# Designing a minibinder against a bacterial ArsR-type helix-turn-helix protein

Target, a bacterial HTH arsR-type domain-containing protein: MAPREHAHPALCDVELVTVLSALAEPTRLRIVRMLAAMEGERAWKDIDLPIAQSTLSHHLKILRNAGLVHNRSEGTRCFISLRDDELESRFPGLLESVLSCGDGLAPEGTRDA

Starting design, an 80-residue minibinder: GLSMREAYELMLRLAARAGLVFSDETMNRVRDVYERMRREGKSVDSFLNAAFFIPVEEIRSARAYRAFARVMREVLRAAN

Computed backbone of the complex, before any changes:
């Protein structure tokens, strides 16, 4: 029985709806925005969100399977990065549009005056 | 490279130059993270990652978000 490794999907095999579905969750969107802003590889332990570790792991798995992030393991250390060049090649303009839109509005009663 | 103190101070300076204004509560939370991580000997990268998630909660526009992201990238680049 060969050891199990999670492979990252080739983006040519990922549908747009899968990417959009992965981004349609506030925590996952915040993670993607942080990775895009901070550039480069981030240690998983440095994602300091007020959520359970199992919940964070679940979100990172969804992002990985949608082709948004790359997880690299080095012994006990885990690193995460945005697949920004590949995403731009496969879905031109998608990340910029998502990241440039305001989504931190107040939860209720947000209306144009 | 920058020390954590230098990175923290640069972040504050660049945010101010960008016209980003955050509540005292938000800035106190950022300071608390800085003080804790400095005492614990965490890396500058660890501090910047943790600090990112605090001011972003007050950002209400795409323009302010892009300005904040630019500030954080510049600090990260200077720290490395």
């Amino acid at each position: 029985m060969a050891p199990r490794e999670h492979a990252h999907p080739a983006l040519c095999d990922v549908e747009l709806v899968t990417v959009l579905s992965a981004l349609a969750e506030p925590t996952r969107l915040r993670i993607v925005r942080m990775l895009a802003a901070m550039e480069g590889e981030r240690a998983w332990k440095d994602i300091d969100l007020p959520i359970a570790q199992s919940t964070l792991s679940h979100h990172l798995k969804i992002l990985r399977n949608a082709g948004l992030v790359h997880n690299r393991s080095e012994g006990t250390r885990c690193f995460i990065s945005l697949r920004d060049d590949e995403l731009e090649s496969r879905f031109p303009g998608l990340l910029e549009s998502v990241l440039s839109c305001g989504d931190g509005l107040a939860p209720e009663g947000t209306r144009d005056a | 490279g920058l020390s954590m103190r230098e990175a923290y101070e640069l972040m504050l300076r660049l945010a101010a130059r960008a016209g980003l204004v955050f509540s005292d509560e938000t800035m106190n939370r950022v300071r608390d993270v800085y003080e804790r991580m400095r005492r614990e000997g965490k890396s500058v990268d660890s501090f910047l990652n943790a600090a990112f998630f605090i001011p972003v909660e007050e950002i209400r526009s795409a323009r302010a978000y892009r300005a904040f992201a630019r500030v954080m990238r510049e600090v990260l680049r200077a720290a490395n």

The site on the target took in the helix bearing Arg30, Arg33, Met34 and Ala37, the mostly looped stretch from Met38 to Ile51, and C-terminal residues between Glu96 and Ala113. Structures and the effects of substitutions were all inferred from computer predictions, not measured.

Each design was made from, and compared with, the best one so far, called the working design. At first this was the starting sequence, which could not be placed reliably on the target.

## 1. Ala69→Leu

Introducing Ala69→Leu in binder helix 4 brought a decline in predicted binding. Leucine added nonpolar bulk, but neither version had a dependable position on the target, so contacts could not explain the result.

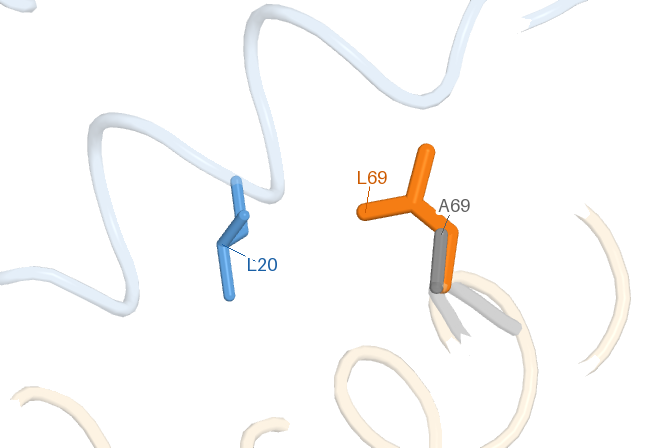
Ala69→Leu near target Leu20, with the earlier binder overlaid on the new pose; close-ups show the old side chain in gray, the new in orange and target residues in blue. Here and below, any dashes link polar atoms that lie close in one sampled model; only those that persist from model to model count as bonds in the text.

## 2. Phe53→Tyr and Ile59→Arg

The outcome of Phe53→Tyr in binder helix 3, with Ile59→Arg in the following loop, was a loss of predicted binding. The pair added a hydroxyl and a positive charge at nonpolar positions. Placement stayed uncertain, and their effects could not be separated.

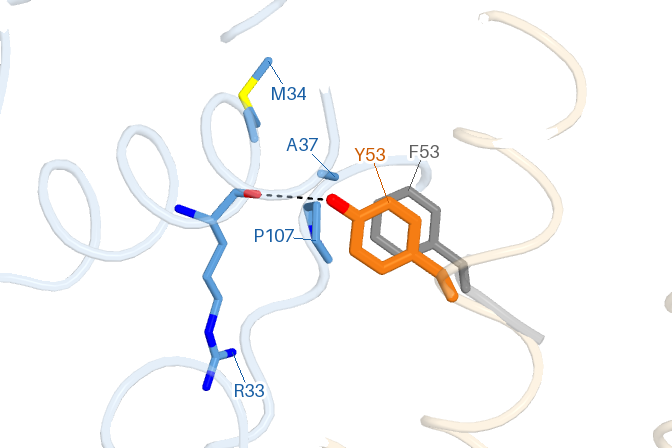
Phe53→Tyr with target Arg33, Met34, Ala37 and Pro107, the earlier binder overlaid on the new pose.

## 3. Phe53→Ile

The bottom line on Phe53→Ile was poorer predicted binding. This helix 3 position stayed hydrophobic but lost its aromatic ring. Size or shape may have mattered, though there was no trustworthy complex to confirm it.

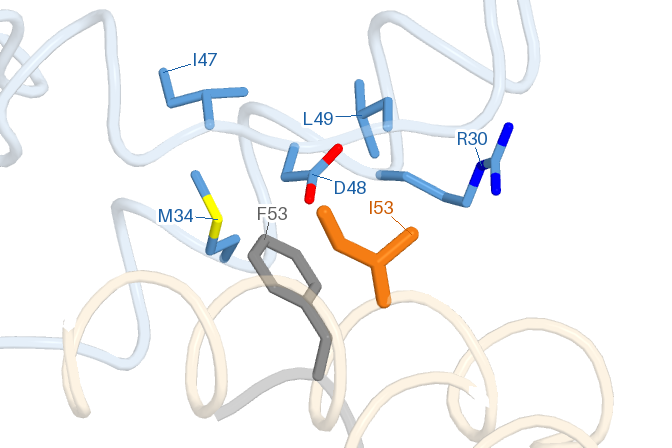
Phe53→Ile with target Arg30, Met34, Ile47, Asp48 and Leu49.

## 4. Phe52→Gln and Arg73→Trp

Under Phe52→Gln and Arg73→Trp, predicted affinity went down. Binder helix 3 traded a ring for a polar amide, while helix 4 traded a charge for a bulky ring. With the binding mode unresolved, neither could be singled out.

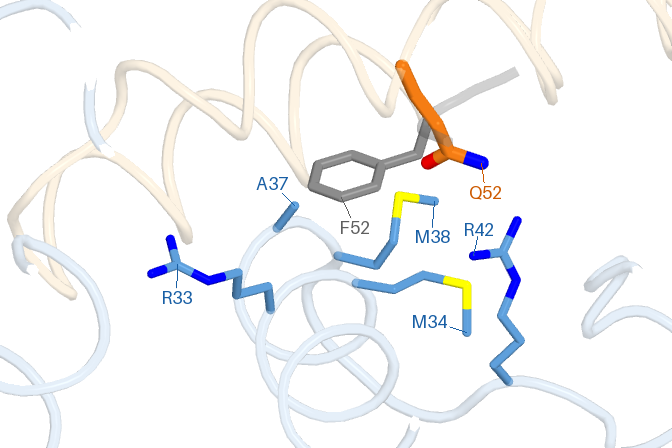
Phe52→Gln with target Arg33, Met34, Ala37, Met38 and Arg42.

## 5. Arg60→Tyr

Introducing Arg60→Tyr produced no real shift in predicted binding. Replacing a charge with an aromatic ring in the loop before helix 4 left the binder's position unsettled, and the substitution was not kept.

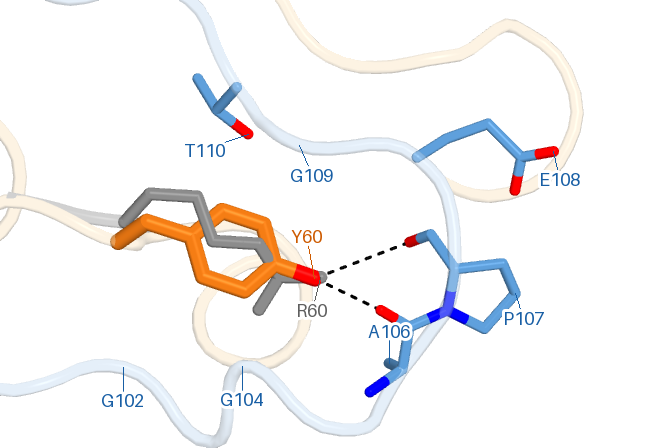
Arg60→Tyr with target residues between Gly102 and Thr110, the earlier binder overlaid on the new pose.

## 6. Arg73→Leu

The outcome of Arg73→Leu was weaker modelled binding. Leucine removed a charge and side-chain hydrogen bond donors from binder helix 4, but no reliable contacts were available to account for the decline.

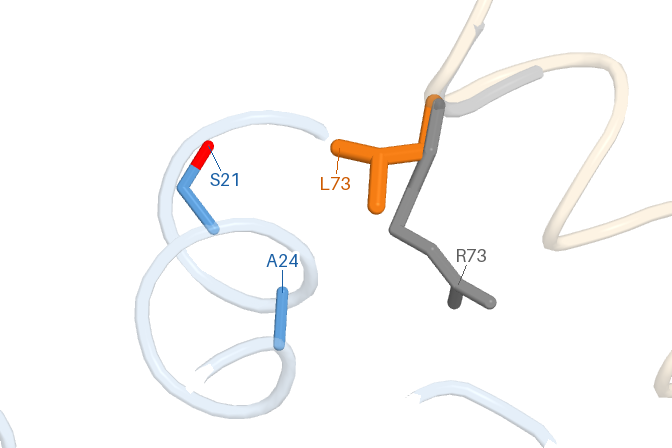
Arg73→Leu with target Ser21 and Ala24, the earlier binder overlaid on the new pose.

## 7. Phe52→Tyr

For Phe52→Tyr, the bottom line was poorer predicted binding. Only a hydroxyl was added to this helix 3 ring. A preference for a nonpolar side chain was possible, although the complex remained too uncertain to show one.

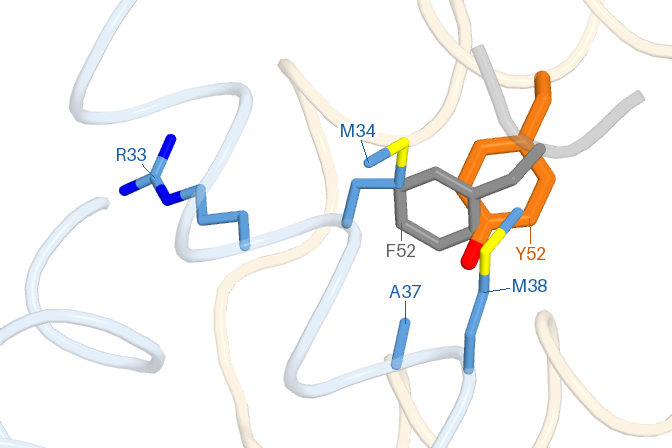
Phe52→Tyr with target Arg33, Met34, Ala37 and Met38.

## 8. Leu48→Met

Under Leu48→Met, expected affinity held about steady. Methionine kept this helix 3 position hydrophobic while adding flexibility. The binder still had no settled location, and leucine was retained.

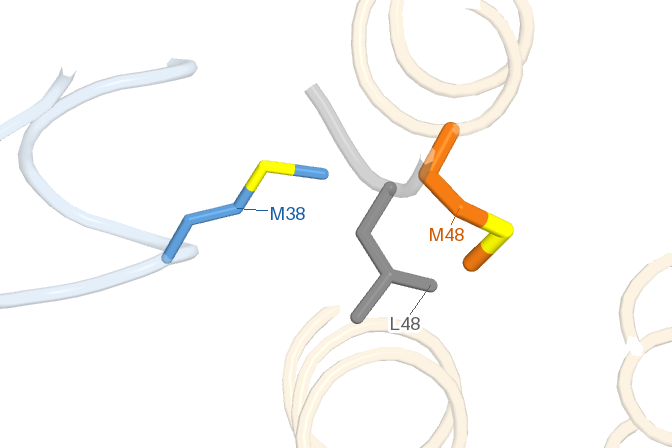
Leu48→Met with target Met38.

## 9. Leu48→Arg

Introducing Leu48→Arg led to a decline in predicted binding. Since methionine had been tolerated, this binder position perhaps preferred nonpolar side chains, though no dependable structure backed that inference. The starting sequence remained the working design.

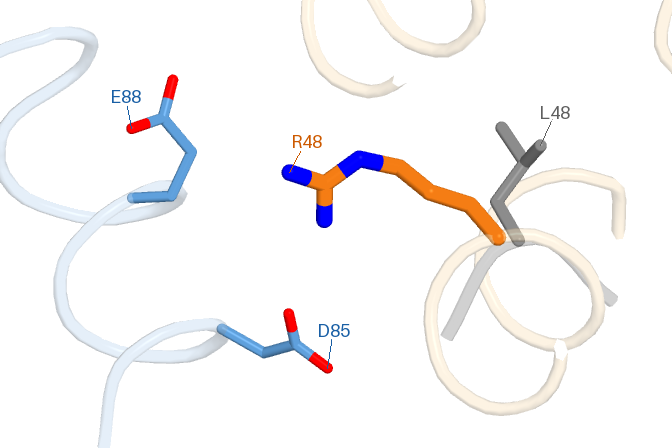
Leu48→Arg with target Asp85 and Glu88, the earlier binder overlaid on the new pose.

## 10. Leu76→Gln

The outcome of Leu76→Gln, near the end of binder helix 4, was a large gain in predicted binding. Where the leucine version had lacked a clear placement, Gln76 rested against target Met38 and Glu39 and hydrogen-bonded to the Glu39 backbone.

A leucine side chain cannot make that bond, so the amide plausibly helped fix the helix against this target loop. This became the working design.

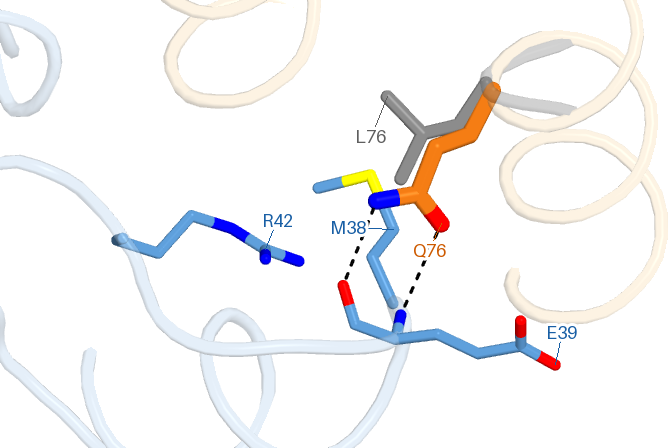
Leu76→Gln with target Met38, Glu39 and Arg42, the earlier binder overlaid on the new pose.

## 11. Arg66→Met

The bottom line on Arg66→Met was far poorer predicted binding. Arg66, in binder helix 4, had formed a salt bridge with target Glu96. With methionine, which is long but uncharged, the binder could no longer be placed with confidence. The charge pair appeared to be an important anchor, and Arg66 stayed.

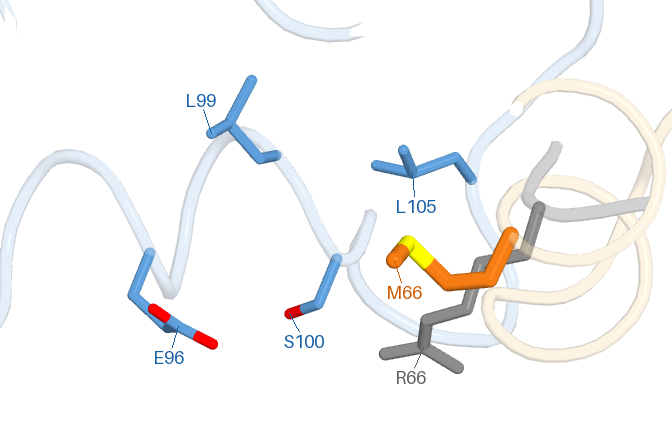
Arg66→Met with target Glu96, Leu99, Ser100 and Leu105.

## 12. Phe52→Leu and Arg77→Tyr

Under Phe52→Leu and Arg77→Tyr, modelled affinity fell. In binder helix 3, Phe52 had lain against target Arg33, Met34 and Ala37; leucine kept the latter two but exchanged Arg33 for Met38. In helix 4, Arg77 had formed a salt bridge with target Glu39, whereas tyrosine found no lasting partner.

Elsewhere, the backbones of binder Ile54 and Ala62 gained hydrogen bonds to target Arg30 and the Ser100 backbone, respectively, and binder Glu40 no longer sat near the like-charged target Asp48. The lost salt bridge, the smaller hydrophobic side chain or both may have outweighed these changes. Neither substitution was kept.

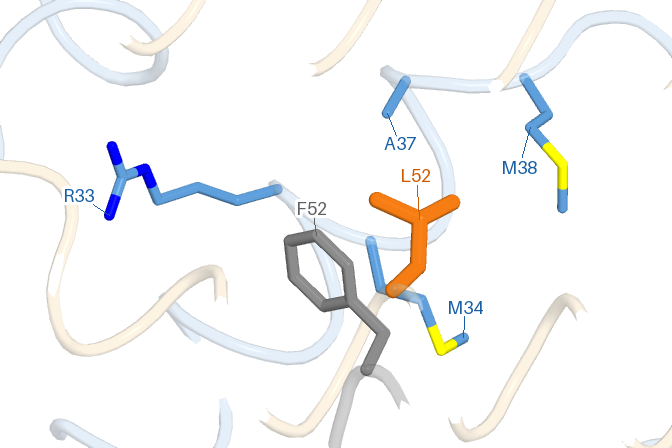
Phe52→Leu with target Arg33, Met34, Ala37 and Met38.

## 13. Ser46→Tyr and Arg73→Phe

Introducing Ser46→Tyr and Arg73→Phe brought a steep decline in predicted binding. Ser46, in binder helix 3, had touched and hydrogen-bonded to target Asp46. Arg73, in helix 4, had hydrogen-bonded to the backbone of target Ala36 and Ala37 and leaned on Glu39.

With both rings present, the binder lost its defined position, and the pair was dropped. Arginine suits the exposed carbonyls at a helix end, and every design replacing Arg73 had fared worse, but crowding by Tyr46 could also have contributed.

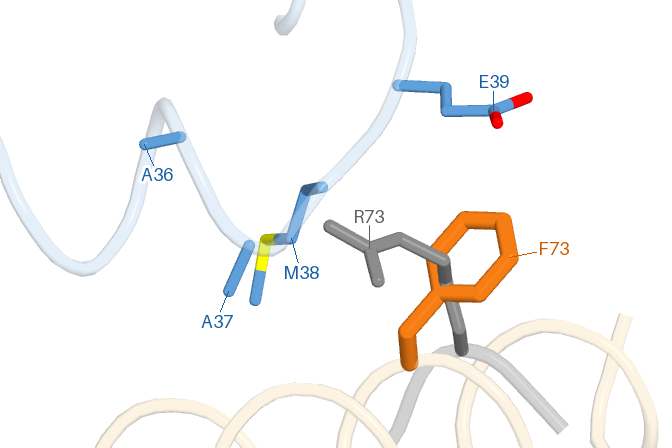
Arg73→Phe with target Ala36, Ala37, Met38 and Glu39.

## 14. Ile59→Val

The outcome of Ile59→Val, in the loop between binder helices 3 and 4, was a gain in predicted binding. Isoleucine had made no consistent contact, and the smaller valine only grazed target Arg33, so contacts did not explain the gain. Val59 joined Gln76 in the working design.

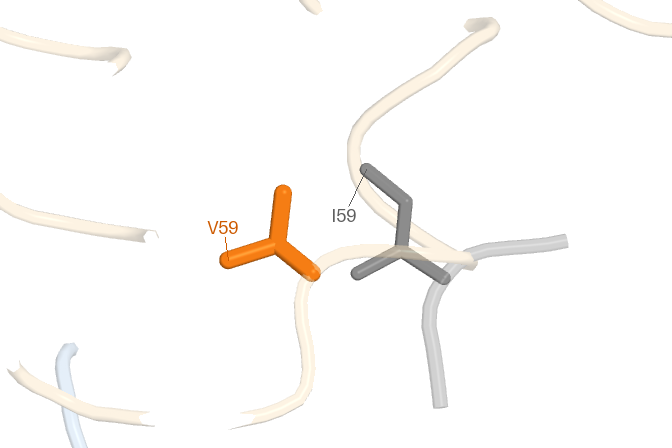
Ile59→Val, with no target residue near enough to be drawn.

## 15. Asp45→Gln and Asn49→Asp

The bottom line on Asp45→Gln and Asn49→Asp, both in binder helix 3, was improved predicted binding. Asp45 had pressed against target Asp46, placing negative charges together; neutral Gln45 lay against target Arg42 instead. Asn49 had hydrogen-bonded to target Arg42 and the Asp46 backbone, whereas Asp49 formed a salt bridge with Arg42 and preserved the contact with Met34.

Nearby, binder Ser46 switched from the side chain of target Asp46 to its backbone, and binder Phe53 reached target Ile31. Moving the negative charge one helical turn probably exchanged repulsion for attraction, although neither substitution was tested alone. Both entered the working design.

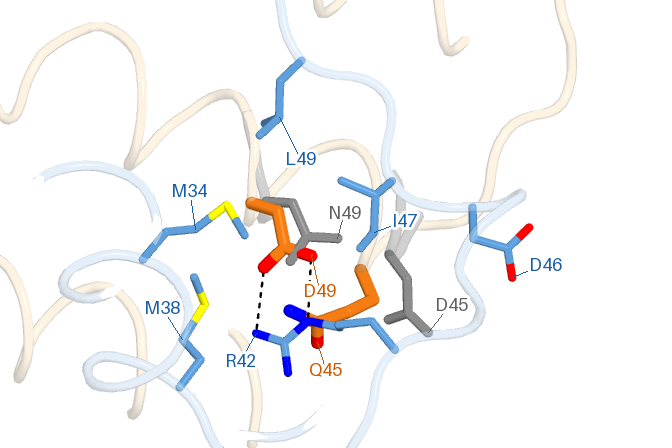
Asn49→Asp and Asp45→Gln with target Met34, Met38, Arg42, Asp46, Ile47 and Leu49.

## 16. Asp49→Leu

Under Asp49→Leu, predicted affinity went down sharply. Leucine still touched target Met34 and Arg42 and also reached Met38, Asp46 and Ile47, but the salt bridge with Arg42 was gone. Binder Val56 gained contact with target Arg33, and binder Tyr65 hydrogen-bonded to its backbone.

Meanwhile, binder Arg66 lost its salt bridge with target Glu96, and binder Gln45 and Gln76 parted from target Arg42 and Met38, respectively. Broader packing apparently could not replace a polar partner for Arg42, which both asparagine and aspartate had supplied. Asp49 was retained.

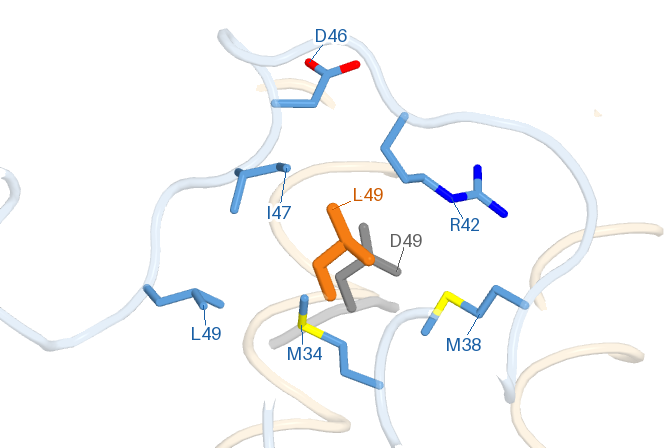
Asp49→Leu with target Met34, Met38, Arg42, Asp46, Ile47 and Leu49.

## The resulting design

Design 15 was the best overall, carrying Asp45→Gln, Asn49→Asp, Ile59→Val and Leu76→Gln. Its interface was confidently modelled, and its predicted binding was far better than that of the starting design.

Final sequence: GLSMREAYELMLRLAARAGLVFSDETMNRVRDVYERMRREGKSVQSFLDAAFFIPVEEVRSARAYRAFARVMREVQRAAN

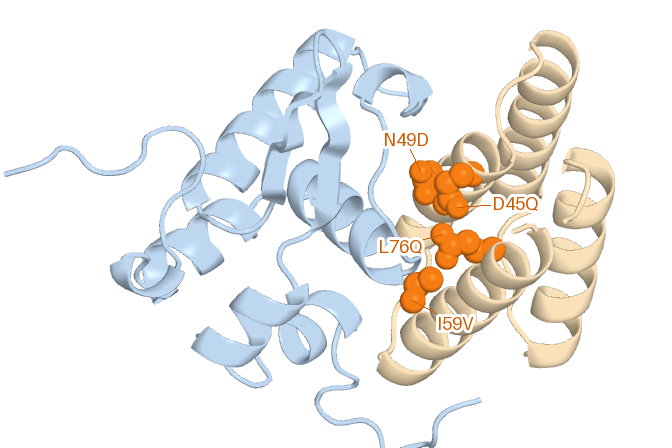
The whole final complex, with the target in pale blue, the binder in pale orange and side chains that differ from the start as orange spheres.

## What the target wanted from a binder

The predictions favored polar anchors along binder helix 4: an amide at 76 for the backbone of target Glu39, and a positive charge at 66 for target Glu96. With less direct support, they also favored arginines at 73 and 77, facing the target's Ala37 backbone and Glu39 side chain.

On binder helix 3, they favored neutral Gln45 together with acidic Asp49 beside target Arg42, and a small hydrogen-bonding serine at 46, though that position was never varied alone. Nonpolar residues lay alongside: binder Leu48 met target Met38, binder Phe52 covered target Arg33, Met34 and Ala37, and binder Phe53 nestled among target Arg30, Ile31, Met34 and Leu49 to Ile51. Valine was preferred at binder position 59 for unclear reasons.

The predictions argued against replacing either of these phenylalanines, putting arginine at 48, or trading polar anchors for hydrophobic bulk, and probably against an acidic side chain facing target Asp46.